The target is a Paenibacillus protein containing a phosphotyrosine protein phosphatase I domain: MKQPKRIFFWCTHNRCRSQLAASYTSFYADRRVQVDSGGIDPRPVHTLTVQVLQEEHVPCHEESGKLLNMISFVDSDVIIILCDETREACPVIPFGLDYRVWPITDPLAANNPTILAVRQTRDEIKMYVRELLNEYGLLRTF

The starting binder is a 113-residue nanobody: QVQLQESGGGLVQAGGSLRLSCAASGNTISDLAMGWYRQAPGKEREFVAAIFITGITHYADSVKGRFTISRDNAKNTVYLQMNSLKPEDTAVYYCASLIPAYWGQGTQVTVSS

Here is the predicted structure of the unmutated complex.
């Protein structure tokens, strides 16, 4: 089976959904895949994002969200868009790129986001990440 | 960007001790929370210990009282002192920074009964 060398995660602010996905992907796949993430309106990684990662002792991939790096994005073998079309405007992906959408609601969109909502989102993203990595044989070593 | 390299792994008898080192290069780690993780064959990677910039430490329940994490910022190095080793401690041990995440290449620890 052909394993990807680079996986890219996108969400609007790159402060929660894509950071959780990138962090768990790096944690499970280790150095077997390069992981990157970005968004269109970057914000610092939210304290609740860090908290739910710390609950499971998963290092946080980055300190702050960043603008989408187009070179990293188009060079990626797997592109994951974490976006809920029923609640937000999702990106238009350039012609010819293969991508997947994980329809995950932004847990920080509410006025007073809760750790329970972020924790639930983390668990949902973790499930998607494990399924993705298992598909490529990256979830287990030896 | 930080590069991490573990050393000090090897074969040891049950009940023995090892000290792992994690040398950092490319940047200082004095401002980074650091940790040790391990992965046994056929298992997922798991947390072992962390040391924060304040000096506060955290340990997995399975290693409390046996393992000690420490850092020497002058040497840009993190250590894991492992005492009273058990066969179930057999794994590849990884050094990591916690935020942002940088990972070392790993060092094998094998504990024979």
């Amino acid at each position: 089976m052909k394993q990807p060398k680079r996986i890219f995660f996108w969400c609007t602010h790159n402060r929660c959904r894509s950071q959780l996905a990138a962090s768990y992907t790096s944690f499970y796949a280790d150095r077997r895949v390069q992981v990157d993430s970005g968004g269109i309106d970057p914000r610092p990684v939210h304290t609740l994002t860090v908290q739910v990662l710390q609950e499971e002792h998963v290092p946080c991939h980055e300190e702050s969200g960043k603008l989408l790096n187009m070179i990293s994005f188009v060079d990626s073998d797997v592109i994951i868009i974490l976006c809920d079309e029923t609640r937000e405007a999702c990106p238009v992906i350039p012609f010819g790129l293969d991508y997947r959408v994980w329809p995950i609601t932004d847990p920080l969109a509410a006025n007073n986001p809760t750790i329970l909502a972020v924790r639930q989102t983390r668990d949902e993203i973790k499930m998607y990440v494990r399924e993705l990595l298992n598909e490529y044989g990256l979830l287990r070593t030896f | 960007q930080v590069q991490l390299q573990e050393s000090g792994g090897g074969l040891v008898q049950a009940g023995g001790s090892l000290r792992l080192s994690c040398a950092a290069s490319g940047n200082t780690i004095s401002d980074l929370a650091m940790g040790w993780y391990r992965q046994a064959p056929g298992k997922e990677r798991e947390f072992v210990a962390a040391i924060f910039i304040t000096g506060i430490t955290h340990y997995a329940d399975s290693v409390k009282g046996r393992f000690t994490i420490s850092r020497d910022n002058a040497k840009n190095t993190v250590y894991l002192q492992m005492n009273s080793l058990k066969p179930e401690d057999t794994a590849v041990y990884y050094c990591a920074s916690l935020i942002p995440a940088y990972w070392g290449q790993g060092t094998q620890v094998t504990v024979s009964s």

The site centers on a target loop running from His57 to Glu63, with helix residues Phe27 and Val50 nearby. The nanobody's CDR3 loop lies along it, making backbone hydrogen bonds to target Cys60 and His61. Framework residues Tyr37, Arg45, Phe47 and Trp103 together cover target Phe27, His57 and Pro59, while binder Glu44 forms a salt bridge with target Arg130.

Numbering is sequential along each chain rather than by an antibody scheme. Each variant changes the parent sequence, meaning the best binder so far. All structures and binding effects here are computed, not measured.

How is I99T with A101I expected to compare with the starting sequence? Binder Ile99 rests against target Val50, Cys60 and Glu63, while Ala101 touches target Pro59 and makes backbone hydrogen bonds to Cys60 and His61.

Result: Binding is predicted to be weaker, and the parent stays. The variant has no reliable placement on the target. Lost nonpolar surface at 99 or crowding at 101 could be responsible.

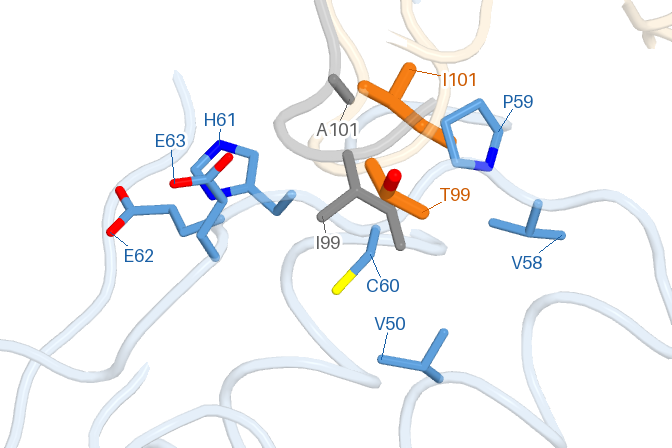
I99T and A101I laid onto the parent's pose near target Val50 and Pro59 to Glu63, with old side chains gray, new ones orange and target residues blue. These views use one predicted model apiece and draw its polar contacts as dashes; the text goes by what most predictions agree on, which may be fewer bonds.

Is S97V expected to increase affinity? Ser97, in the binder's CDR3, only grazes target Pro59.

Result: No, a decrease is expected, and the binding geometry becomes uncertain. So slight a contact does not explain the loss, though serine may help shape CDR3.

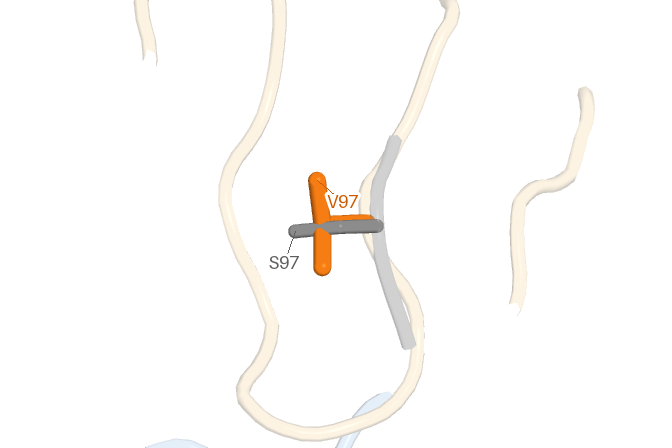
S97V laid onto the parent's pose, with no target residue close enough to draw.

Would L98A outcompete the parent sequence? Binder Leu98 leans on target Pro59, and its backbone hydrogen-bonds to that of Cys60.

Result: No, it is predicted to lose, with no dependable bound structure. Alanine can make the same backbone bond, so its side chain may simply be too small to support this stretch.

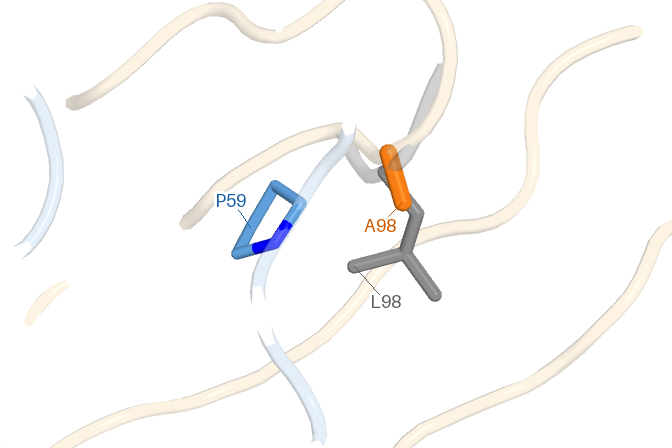
L98A laid onto the parent's pose beside target Pro59.

What is the expected effect of H58D with I99R? His58, in the binder's CDR2, has no lasting target contact, while Ile99 meets target Val50, Cys60 and Glu63.

Result: Predicted binding improves greatly, and both changes enter the parent sequence. Arg99 keeps the contacts with Val50 and Cys60 and hydrogen-bonds to the backbone of Glu63, while Asp58 brushes target His57. Arginine's long stem and positive tip may suit a nonpolar patch edged by glutamates, but neither change is tested alone.

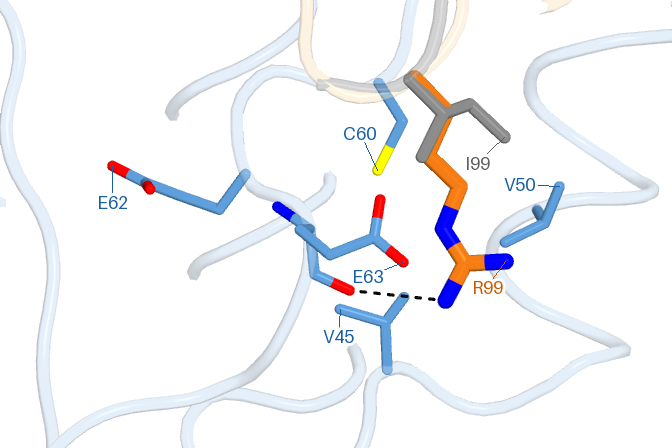
I99R among target Val45, Val50, Cys60, Glu62 and Glu63.

Is P100F expected to raise affinity? Binder Pro100 sits against target Glu62 and Glu63.

Result: No, a large decrease is expected, and no convincing complex emerges. Proline restricts the backbone, so it may hold CDR3 in a shape that phenylalanine cannot maintain.

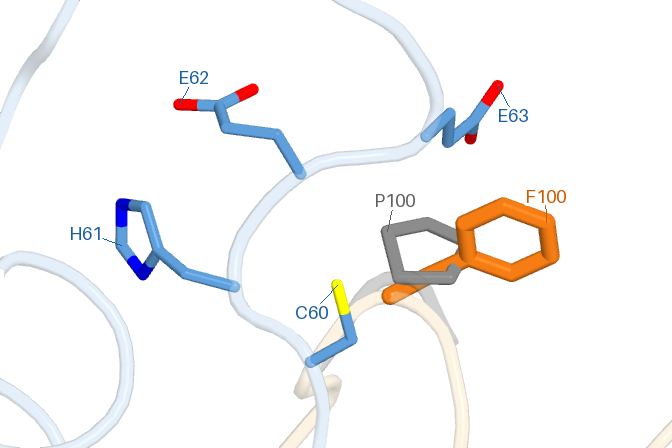
P100F beside target Cys60, His61, Glu62 and Glu63.

Would P100L with A101D outcompete the parent? Binder Pro100 contacts target Glu62 and Glu63, and Ala101 lies against target Pro59 with a backbone bond to Cys60.

Result: No, it is predicted to lose by a wide margin, and its position on the target is unresolved. Leucine may loosen the loop, while aspartate could bring an unwelcome charge close to an acidic stretch of the target.

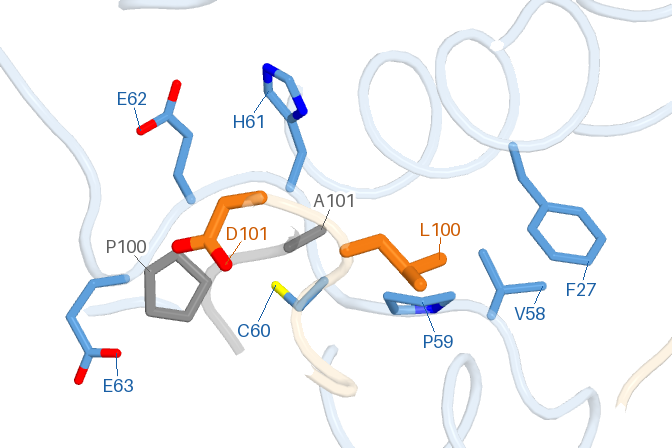
P100L and A101D laid onto the parent's pose near target Phe27 and Pro59 to Glu63.

How is A101Y expected to fare? Binder Ala101 tucks against target Pro59 while pairing its backbone with Cys60.

Result: Modelled binding is much weaker than the parent's, with no trustworthy contacts to inspect. A tyrosine ring probably needs more room than the closely paired backbones allow.

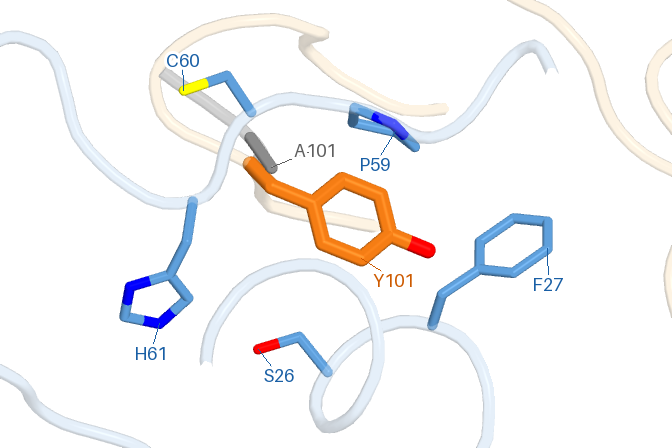
A101Y near target Ser26, Phe27, Pro59, Cys60 and His61.

Is L98M with P100T expected to increase affinity? In this parent, binder Leu98 contributes a backbone bond to target Cys60, and Pro100 touches target Glu62 and Glu63.

Result: No, a steep drop is expected, and the binder cannot be placed reliably. Losing proline's rigidity is a plausible cause, although flexible methionine may also contribute.

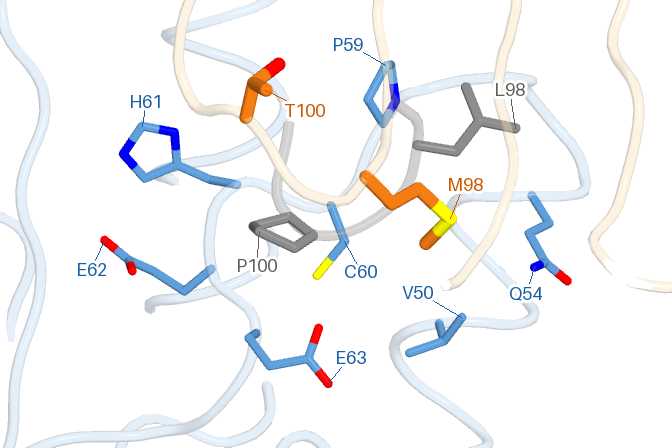
L98M and P100T laid onto the parent's pose near target Val50, Gln54 and Pro59 to Glu63.

Would D58L with A101G beat the parent to the target? Binder Asp58 lightly touches target His57, and Ala101 engages target Pro59 and the backbone of Cys60.

Result: No, it is predicted to lose heavily, without a clear binding mode. Glycine removes a methyl group and frees the backbone, while leucine removes a possible polar partner for His57. Either could matter.

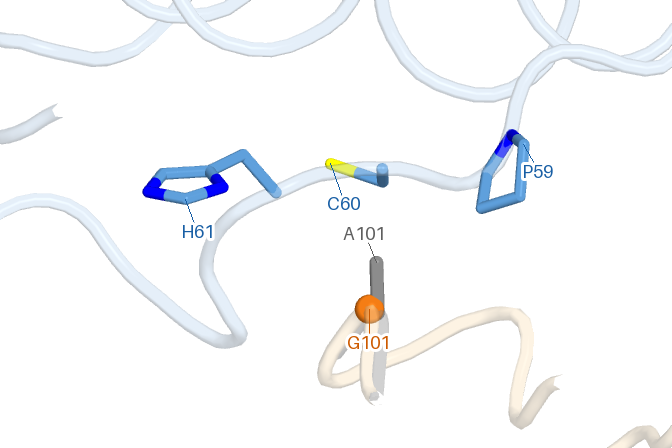
A101G laid onto the parent's pose beside target Pro59, Cys60 and His61.

What is the expected effect of F52N with L98T? Phe52, in the binder's CDR2, makes no consistent target contact, and Leu98 shares a backbone bond with target Cys60.

Result: Binding is predicted to improve, and this variant becomes the parent sequence. Thr98 rests on target Pro59, though the Cys60 bond is not seen in this model, and Asn52 makes no consistent contact either. Branched threonine may favor an extended backbone, or asparagine may help indirectly; the contacts do not settle it.

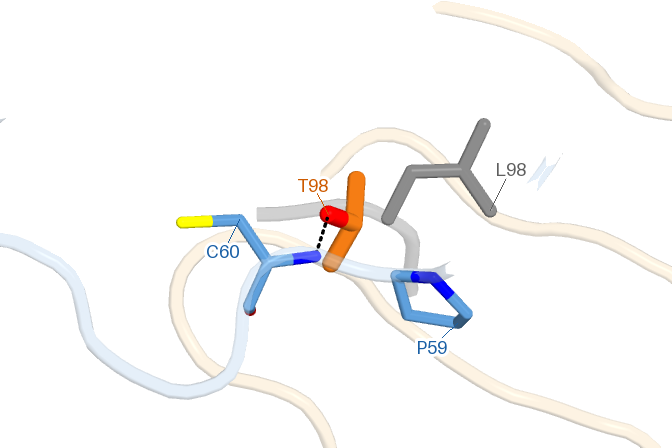
L98T beside target Pro59 and Cys60.

Is S97V with A101T expected to strengthen binding? Binder Ser97 skims target Pro59, while Ala101 now touches target Pro59 and His61 and makes backbone bonds to Cys60 and His61.

Result: No, a large decrease is expected, with no well-defined complex. S97V is already unfavorable alone in the starting sequence, so it may account for part of the loss.

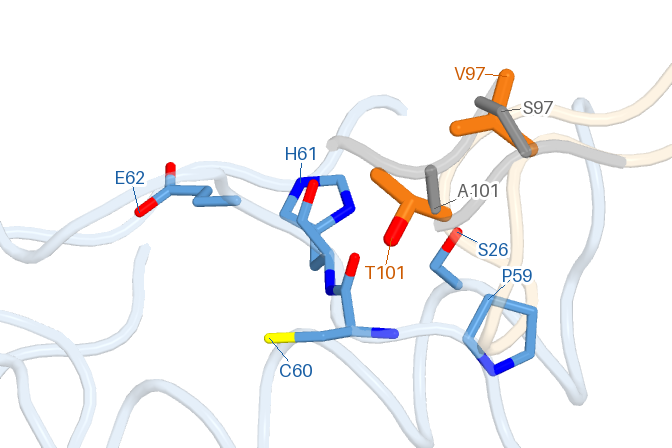
S97V and A101T laid onto the parent's pose near target Ser26 and Pro59 to Glu62.

Would A96M with T98W outcompete the parent? Binder Ala96 just reaches target Pro59, and Thr98 sits against the same residue.

Result: No, it is predicted to fall far behind, and its docking is uncertain. Two much larger side chains may overcrowd the space around Pro59.

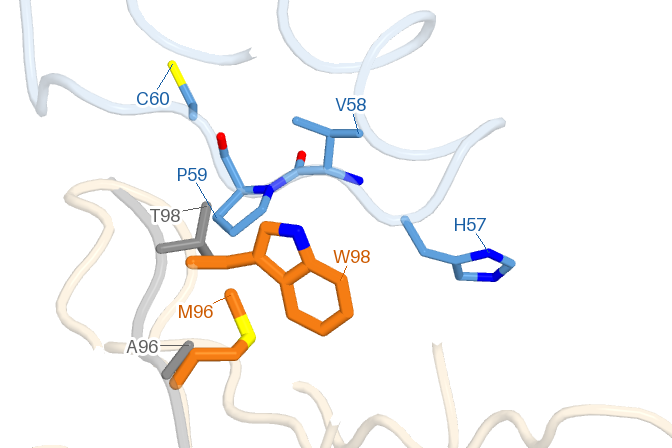
A96M and T98W near target His57, Val58, Pro59 and Cys60.

How is S97Y with P100G expected to compare? Binder Ser97 has only marginal contact with target Pro59, while Pro100 lies against target Glu62 and Glu63.

Result: Predicted binding is severely impaired, and no credible arrangement is found. Added bulk at 97 and added flexibility at 100 could each disturb the shape of CDR3.

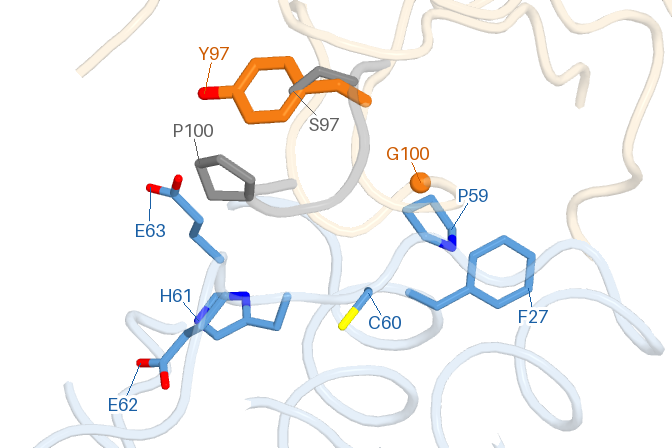
S97Y and P100G laid onto the parent's pose near target Phe27 and Pro59 to Glu63.

Is S97H with R99G expected to increase affinity? Binder Ser97 grazes target Pro59, and Arg99 lies across target Val50 and Cys60.

Result: No, a sharp decrease is expected, leaving the interface undefined. Glycine has no side chain to cover Val50 and Cys60, and histidine may be too large for position 97.

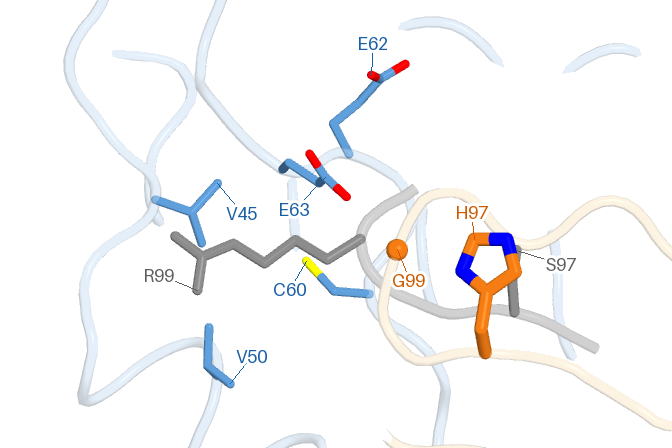
S97H and R99G with target Val45, Val50, Cys60, Glu62 and Glu63.

Would P100V outcompete the parent? Binder Pro100 still rests on target Glu62 and Glu63.

Result: No, it is predicted to lose badly, with no secure placement. Valine is nonpolar and close to proline in size, which suggests that the ring's hold on the backbone is what counts.

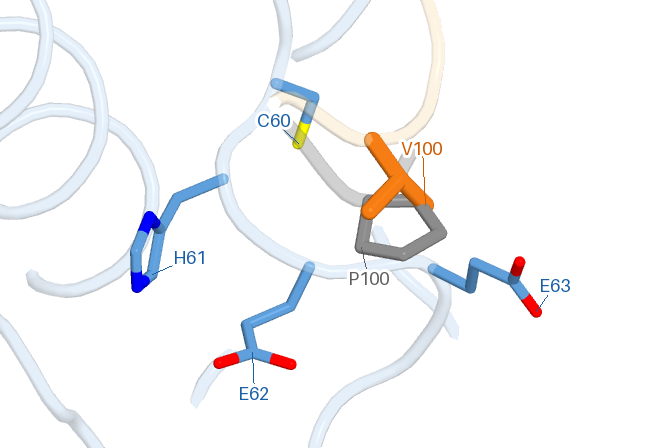
P100V beside target Cys60, His61, Glu62 and Glu63.

What is the expected effect of R99I with A101T? Binder Arg99 covers target Val50 and Cys60. Binder Ala101 touches target Pro59 and His61, with backbone bonds to Cys60 and His61.

Result: Binding is predicted to be weaker, so the parent stays. Ile99 touches Cys60 and Glu63 but misses Val50. Thr101 keeps the Pro59 contact and both backbone bonds and adds hydrogen bonds to the backbone of Cys60 and His61, while binder Trp103 gains one to target Ser26. These extra bonds may not repay the lost packing on Val50 and His61 or the cost of burying polar groups.

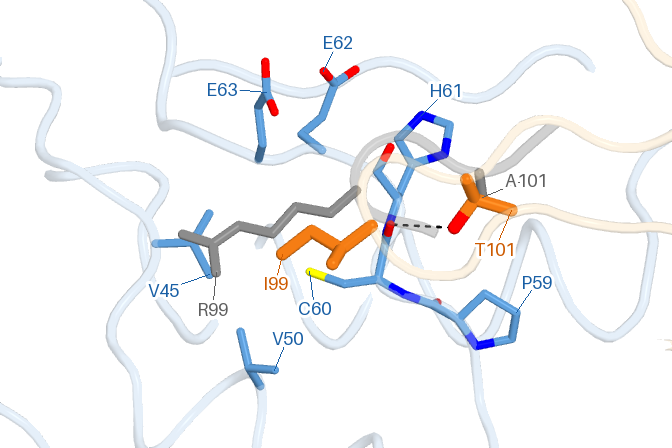
R99I and A101T near target Val45, Val50 and Pro59 to Glu63.

Is R99F expected to increase affinity? Binder Arg99 contacts target Val50 and Cys60, and in this parent it lacks its earlier hydrogen bond to Glu63.

Result: Yes, an increase is expected, and the change is kept. Phe99 contacts Val50, Cys60 and Glu63, and elsewhere binder Lys43 gains a backbone bond to target Thr141. A broad, rigid ring probably covers this patch better than a flexible chain, and a positive charge appears unnecessary.

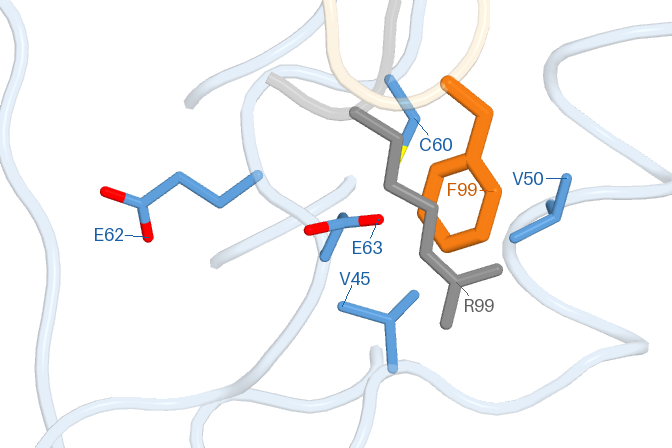
R99F among target Val45, Val50, Cys60, Glu62 and Glu63.

The best design overall carries F52N, H58D, L98T and I99F, and is predicted to bind far better than the start, with a confidently modelled interface: QVQLQESGGGLVQAGGSLRLSCAASGNTISDLAMGWYRQAPGKEREFVAAINITGITDYADSVKGRFTISRDNAKNTVYLQMNSLKPEDTAVYYCASTFPAYWGQGTQVTVSS

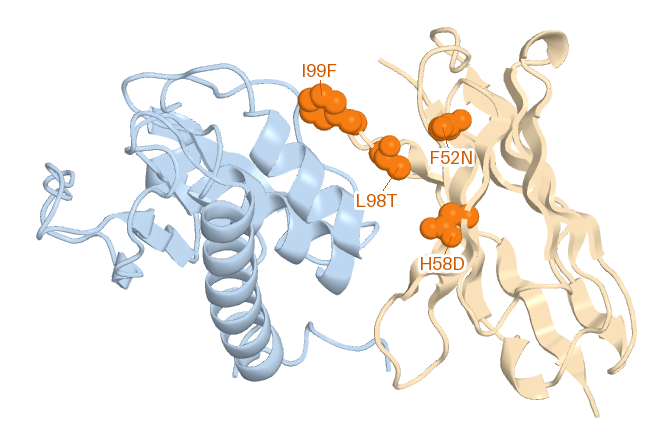
The whole final complex, with the target pale blue, the binder pale orange and side chains that differ from the start as orange spheres.

For this target, the predictions favor a CDR3 that pairs its backbone with target Cys60 through binder positions 98 and 101. Position 99 does best with a large side chain covering target Val50 and Cys60, with phenylalanine ahead of arginine. Around it, the favored residues are a small serine at 97, proline at 100 against target Glu63, and alanine at 101 against target Pro59. Thr98 and Asp58, which hydrogen-bonds to target His57 in the final model, also belong to the favored design, though each arrives with a second change.

The unchanged framework carries the rest of the modelled interface. Aromatic Tyr37, Phe47 and Trp103 cover target Phe27, His57 and Pro59. Binder Glu44 forms salt bridges with target Arg130 and Arg140, binder Arg45 forms one with target Asp30, and framework backbone groups bond to target Arg31 and Thr141.

The predictions argue against replacing binder Pro100, enlarging Ser97 or cutting position 98 down to alanine. Variants with bulky residues at 96 and 98, glycine at 99 or any tested substitute for Ala101 also fare worse, even when they add hydrogen bonds.